# Shaping a Minibinder for a DUF424 Protein

The target, a DUF424 domain-containing protein from Candidatus Marsarchaeota: MNNNLSAQVYMKTHNINGKFIITLCDKELFENMNMRNKLKLNTNYFGGEIVDVDFALDNIKIGDFVTLVGPTVVKQALRRGLIKKRAIIHIAKNIEYAEVYNL

The starting binder, 78 residues long: NKEIDRKIKKLEKVIKYGDLDELMFAGADLFFSLKDNVKDKDDEESKKTKKKVKKLLKQARKKARQLFREIFKEMENN

Predicted complex (target, then binder):
């Protein structure tokens, strides 16, 4: 059965003195990272709730600082015009990172 | 501004000795403080503070890239 679900991300919101940080990480990337993390990257920064990437990206405008990790979430953010291509940092093969702080 | 100076010193320490969580949170915290306290000011002290913070945040992003690369390198081949 081919599910009609959109790609999913882990979405976490942090509140620092009334400012919101939103973190998005591709679901598969986060789970793979978490399973193999021997450097104590059970991180507080990423994680949170699993949501559809479209839901997540519809809602990042409330974030004062947004961090995106993974090829899917970064590609979709670029397609929506939420980030510029020059803001994308290539960390490793098929692993992309971007920050949004002009919201 | 004493608050921004304190956060600058904290981020400088975290760049050298901190983990990824500490780095990301300290960087965001300094960014918010800059935005709240000096963003719209044009005096010479504020301009110097903006330049110093921008340079430090660039250093923090470079360090974050290094830490991320170490994690992903282990995931790929280990």
């Amino acid at each position: 059965m081919n599910n009609n679900l959109s790609a999913q991300v882990y979405m976490k919101t942090h509140n620092i003195n009334g400012k919101f940080i939103i973190t998005l990480c591709d679901k598969e990337l986060f789970e793979n990272m978490n399973m193999r993390n021997k450097l104590k990257l059970n991180t507080n920064y990423f994680g949170g709730e699993i949501v559809d990437v479209d839901f997540a990206l519809d809602n990042i405008k409330i974030g004062d600082f947004v961090t995106l990790v993974g090829p899917t979430v970064v590609k979709q953010a670029l397609r929506r015009g939420l980030i510029k291509k020059r803001a994308i940092i290539h960390i490793a093969k098929n692993i992309e990172y971007a920050e949004v702080y002009n919201l | 501004n004493k608050e921004i100076d304190r956060k600058i010193k904290k981020l400088e320490k975290v760049i050298k000795y901190g983990d990824l969580d500490e780095l990301m949170f300290a960087g965001a915290d300094l960014f918010f403080s800059l935005k709240d306290n000096v963003k719209d000011k044009d005096d010479e002290e504020s301009k110097k503070t903006k330049k110093k913070v921008k340079k430090l945040l660039k250093q923090a992003r470079k360090k974050a890239r290094q830490l991320f690369r170490e994690i992903f390198k282990e995931m790929e081949n280990n």

The site spans the target's strands, which offer nonpolar side chains such as I21, F65, I91 and Y97, along with a loop carrying Y45 and F46, a helix carrying M33 and R36, and the tail from Y101 to L103. The binder meets it with its second and third helices.

Every structure and binding effect here is inferred by computation, not observed in an experiment. Each variant is made from, and compared with, the best design so far, called the template.

## Along the two binding helices

Q: What do you think: does F25V/R69M push the binder's affinity up or down?

A: Down, the prediction says. Binder F25 rests against target H14, I21, N44 and Y45, whereas valine reaches only I16. Binder M69 still touches target I91 but loses arginine's hydrogen bond to its backbone. Either loss could be responsible, and the template stays.

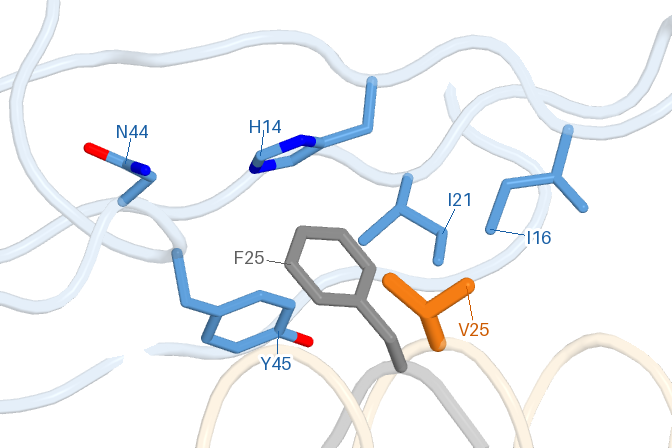
F25V, with the old side chain in gray, the new one in orange, and target H14, I16, I21, N44 and Y45 in blue. Each close-up shows one of several predicted models, with close polar atoms joined by dashes; the text follows the consensus of the predictions, so the two can differ.

Q: Would R61K/E74D/M75I be a step backward for this binder?

A: No, in predicted binding it is more like standing still. Binder K61 touches target I89 in place of a salt bridge to E99. Binder I75 lets go of target R36, while binder D74 gains a backbone hydrogen bond to it. These trades may cancel, and none is kept.

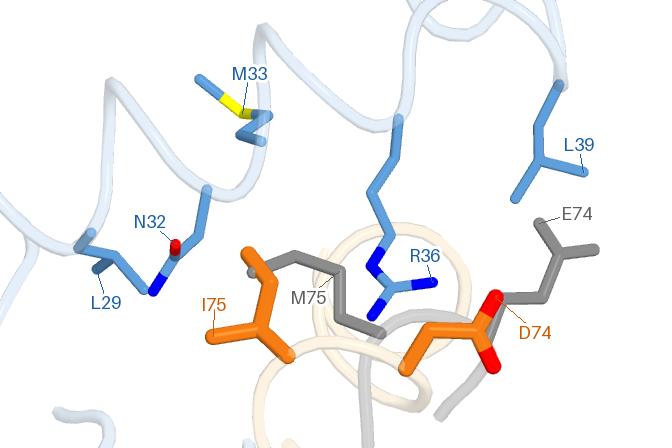
M75I and E74D near target N32, M33 and R36.

Q: Is F31L/F68S/I71K something I'd regret ordering?

A: Probably; predicted binding gets far worse, and the binder cannot be placed reliably. In the template, binder F31 touches target Y101, F68 lies among target F46, V69, I91 and Y97, and I71 meets target M33 and L41. Serine and lysine plausibly suit those greasy surroundings poorly, though the effects cannot be separated.

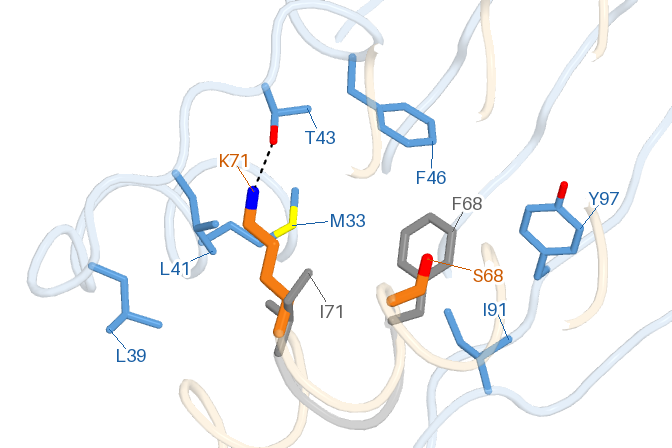
F68S and I71K with target M33, L41, F46, I91 and Y97.

Q: Had the binder carried F32H/R61P/M75R, would it hold the target more firmly?

A: No, far less firmly by computation, with no trustworthy bound arrangement. The replacements alter binder F32, which covers target I21 and F65; R61, which pairs with target E99; and M75, which lies along the target's helix. Proline may also disrupt the binder's third helix, and arginine may repel target R36.

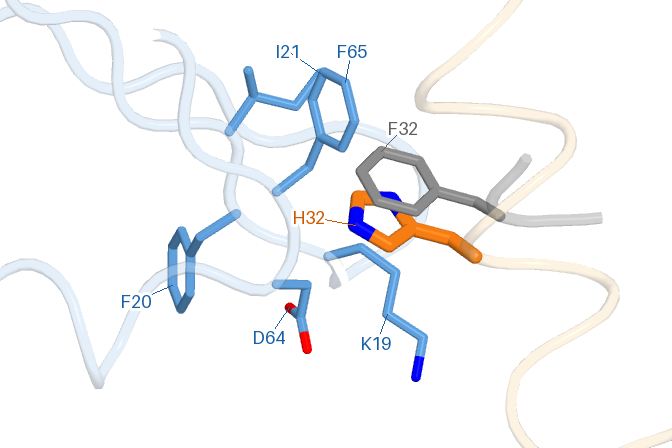
F32H with target K19, I21, D64 and F65.

## The target's aromatic patch and its surroundings

Q: Which way would you expect M24F/G27Q to move affinity?

A: Up, and by a large predicted margin. Binder F24 keeps methionine's contacts with target Y45 and Y97 and adds F46 and T67, suggesting that a ring fills this aromatic patch better. Binder Q27 only grazes target F65 and E99. Elsewhere, binder F31 reaches target N102 and L103, and binder K35 pairs with target D64. The replacements share the credit, and both enter the template.

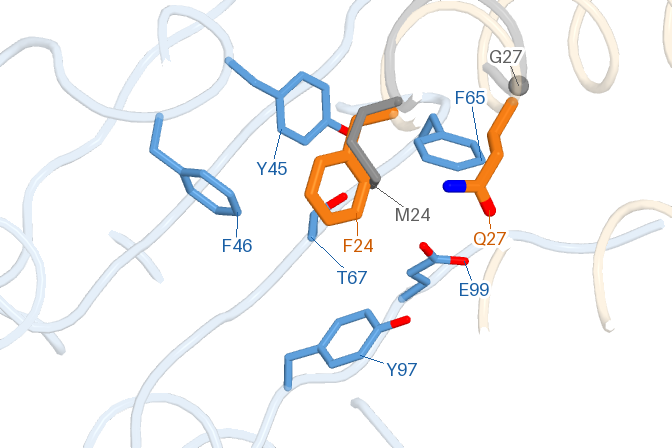
M24F and G27Q among target Y45, F46, F65, T67, Y97 and E99.

Q: Would F24D/Q27R set the binder back?

A: Yes, modelled binding worsens sharply. Binder R27 gains a hydrogen bond to target Y97 and a salt bridge to E99, but binder D24 retains only target Y45, and binder D21 and R61 lose backbone hydrogen bonds. Putting a charge where the ring sat probably costs more than the new polar links repay.

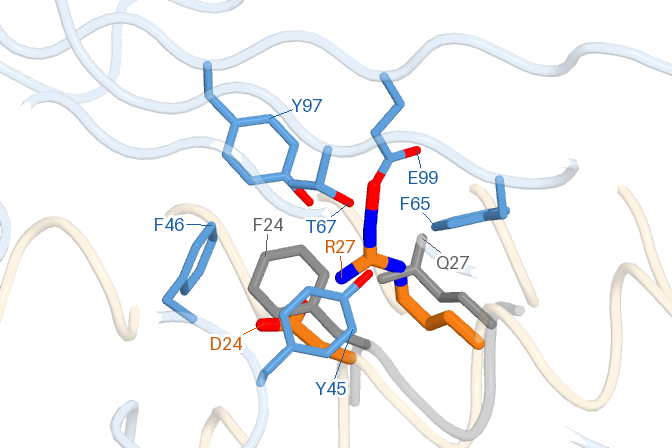
F24D and Q27R with target Y45, F46, Y97 and E99.

Q: Would I regret ordering Q27V/L57I/F72Y, binding-wise?

A: Probably; binding is predicted to get worse. Binder V27 skims the same residues as glutamine, but I57 loses target Y101. Binder Y72 lies against target A92 and I95, away from L29, M33 and I91. Its hydroxyl may be unwelcome in that nonpolar pocket, although binder R61 and R65 also lose contacts.

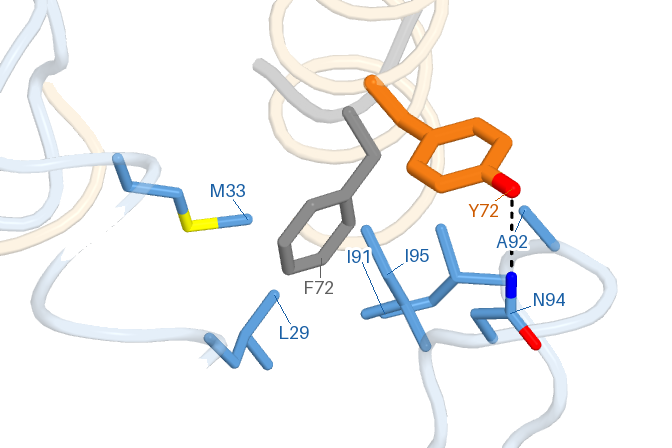
F72Y with target L29, M33, I91, A92 and I95.

Q: With E74D alone, would the binder hold on more firmly?

A: No, the expected grip is about as firm as before. Binder E74 brushes target R36 and L39, and the shorter aspartate brushes only R36. Binder F68 loses touch with target F46 at no evident cost. The template keeps E74.

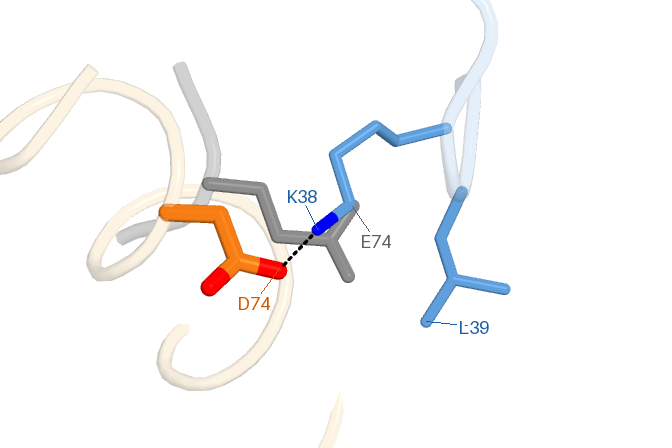
E74D near target K38 and L39.

## Across the strands and their edges

Q: I'd welcome your guess: does L20Y/D36E raise affinity or lower it?

A: It lowers predicted affinity. Binder Y20 gains a contact with target T43, binder E36 preserves the salt bridge to target K19, and binder K39 adds a hydrogen bond to the backbone of target L103. These contacts do not explain the decline.

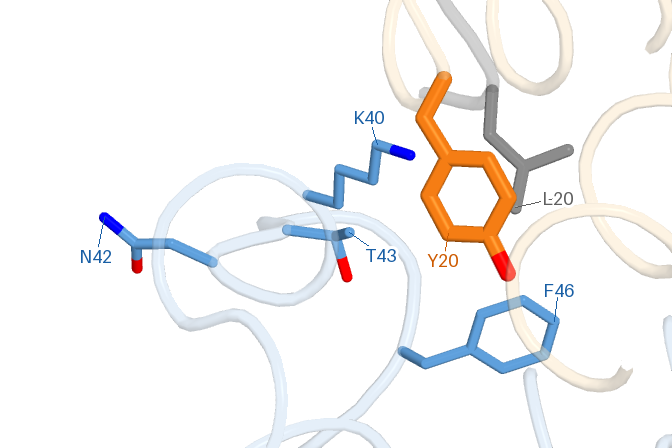
L20Y near target K40, N42, T43 and F46.

Q: Is A28M a step backward?

A: Yes, a long one in computed binding. Methionine touches the same target residues as alanine, I21 and F65, but its neighbours suffer: binder F24 loses target T67, F25 loses target I21, and F31 loses target N102. The likely reading is that alanine lets the helix sit close, while a bulkier side chain props it away.

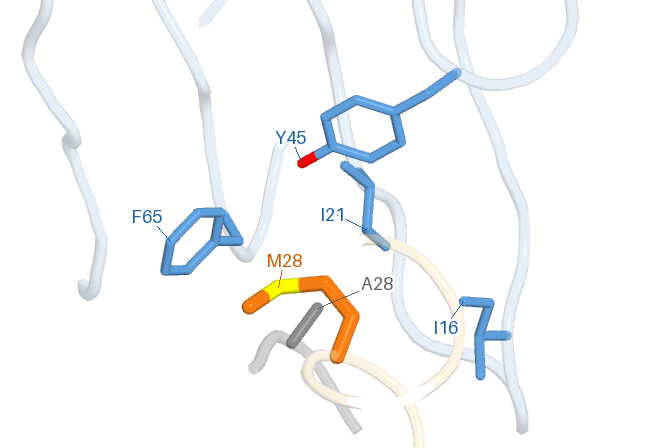
A28M facing target I16, I21, Y45 and F65.

Q: Would I be sorry to have ordered R65Q/F72L/M75L?

A: Not really; predicted binding is essentially unchanged. Binder Q65 keeps arginine's contact with target I89 and its hydrogen bond to the H90 backbone. Binder L72 still meets target M33 and I95, and L75 still meets target M33 and R36. The leucines cover less of the target but apparently supply enough nonpolar surface. The template stays.

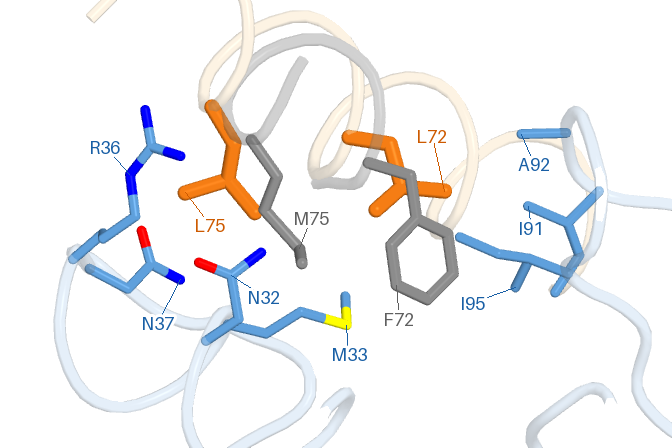
F72L and M75L with target M33, R36, I91 and I95.

Q: Had we made D19A/D21V/F24R, would the grip be firmer?

A: No, it is predicted to be much weaker, and the binder sits differently. Binder A19 finds target I16, but V21 loses aspartate's hydrogen bonds to the backbone of target N44 and Y45. Binder R24 leaves the aromatic patch and hardly reaches target F65. Losing a polar anchor and a ring together plausibly dislodges the helix.

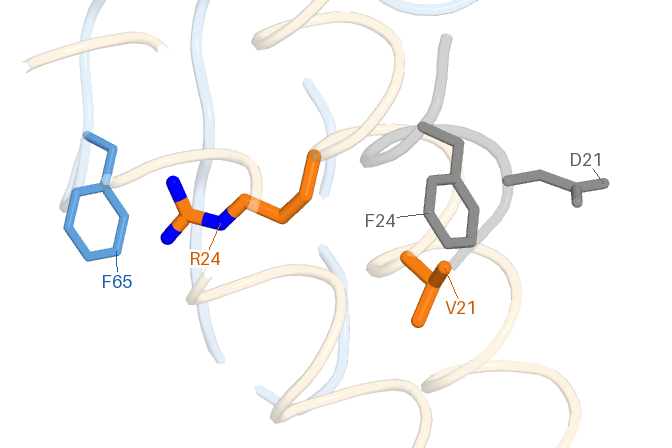
F24R and D21V with target F65, the old binder laid onto the new pose.

## The target's helix, tail and loop

Q: Does L57F/M75L/E76L push affinity up or down?

A: Up, according to the prediction. Binder F57 keeps target Y101 and extends to L103. Binder L75 stays against target N32 and R36, without methionine's M33 contact or backbone hydrogen bond, and L76 gives up glutamate's faint contacts. Better coverage of the target's tail may help, but no replacement is tested alone. All three join the template.

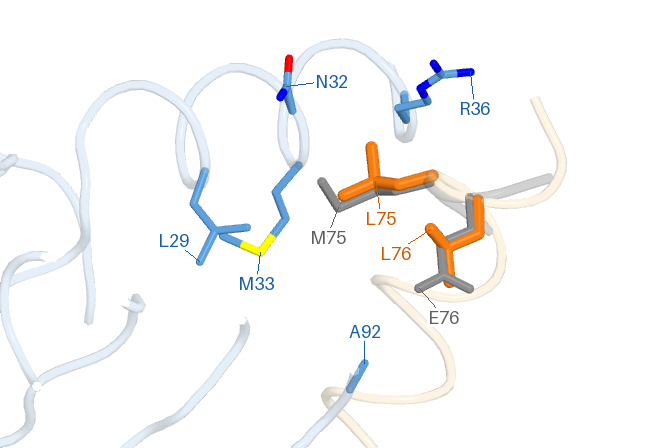
M75L and E76L near target N32, M33, R36 and A92.

Q: On this template, would E74D be a step backward?

A: No, computed binding stands about still. Binder D74 now forms a salt bridge with target R36, which glutamate only brushes. An ion pair at the edge of an interface competes with water, which may be why it earns so little. It is not carried forward.

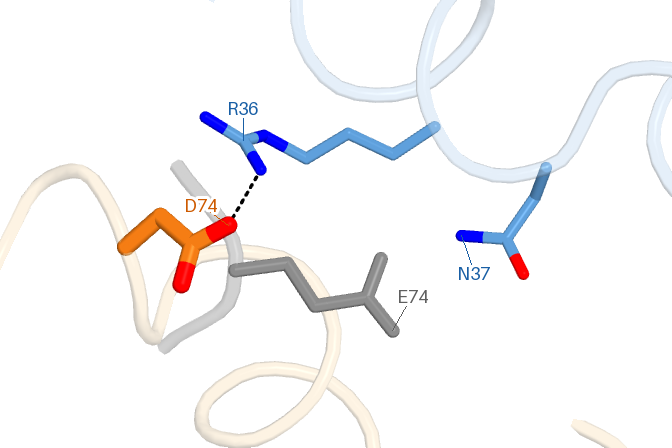
E74D beside target R36 and N37.

Q: Is F31L by itself an order I'd regret?

A: No, it improves predicted binding and enters the template. Binder L31 keeps target F65, Y101 and L103 and drops N102. The contacts offer no clear reason, though leucine may fit more easily beside the tail. This suggests that the earlier failure of F31L/F68S/I71K owes more to the other two replacements.

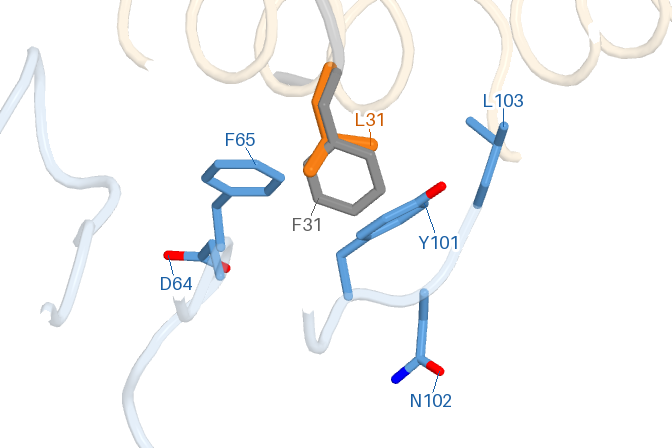
F31L with target F65, Y101, N102 and L103.

Q: Given F25K, would the binder hold the target more firmly?

A: No, far less firmly in the model. Binder K25 retains target Y45 but loses H14, I21 and N44. Further away, binder F32 and K35 both lose target D64, and binder R61 loses its backbone hydrogen bond with target Y97. A broad, uncharged ring seems to matter here, which also fits the decline of the variant containing F25V.

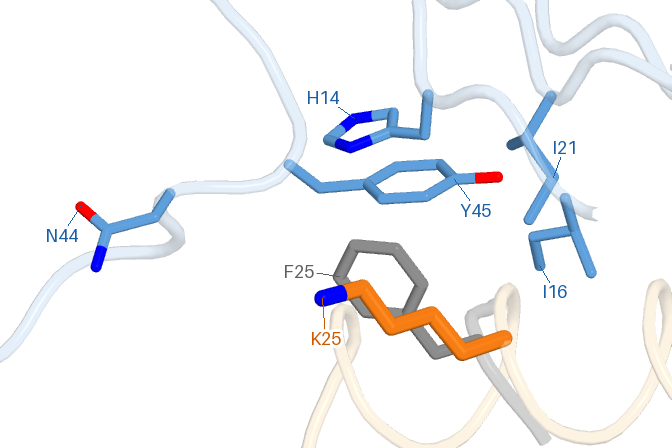
F25K with target H14, I21, N44 and Y45.

## The whole interface

The best design carries M24F/G27Q/F31L/L57F/M75L/E76L. It is predicted to bind far better than the starting binder, with a confidently modelled interface.

Its sequence: NKEIDRKIKKLEKVIKYGDLDELFFAQADLLFSLKDNVKDKDDEESKKTKKKVKKLFKQARKKARQLFREIFKELLNN

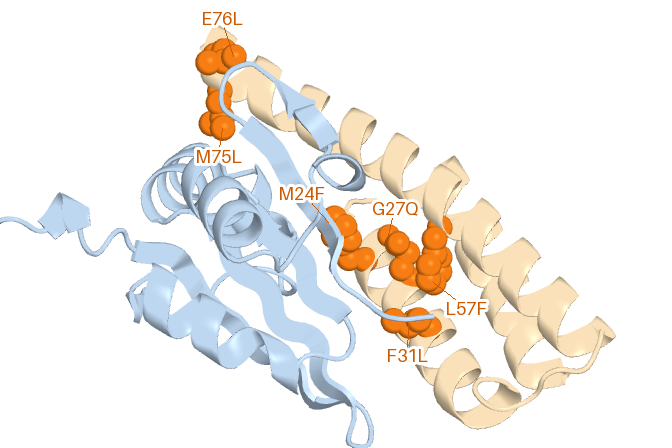
The final complex, with the target in pale blue, the binder in pale orange and the side chains that differ from the start as orange spheres.

What does this target want from a binder? The predictions favor a close-fitting nonpolar face across its strands. On the binder's second helix, that means aromatic rings at 24, against target Y45, F46 and Y97, and at 25, against target H14 and I21. It also means a small residue at 28 and leucine in preference to phenylalanine at 31. Binder F32, F57, F68 and I71 extend this face, although each is varied only alongside other positions. Nonpolar residues suit binder 72 and 75, beside target M33, where leucine appears tolerable.

Around that core, the favored design keeps binder D21 hydrogen bonded to the target's loop backbone, binder Q27 bonded to target E99, and binder K35 and D36 paired with target D64 and K19, respectively. Either acidic residue serves at binder 74.

The predictions argue against charge at binder 24 or 25 and bulk at 28, and less directly against polar residues at 68 and 71, tyrosine at 72 and proline within the third helix. They favor preserving the fit of the nonpolar core over adding salt bridges at its rim.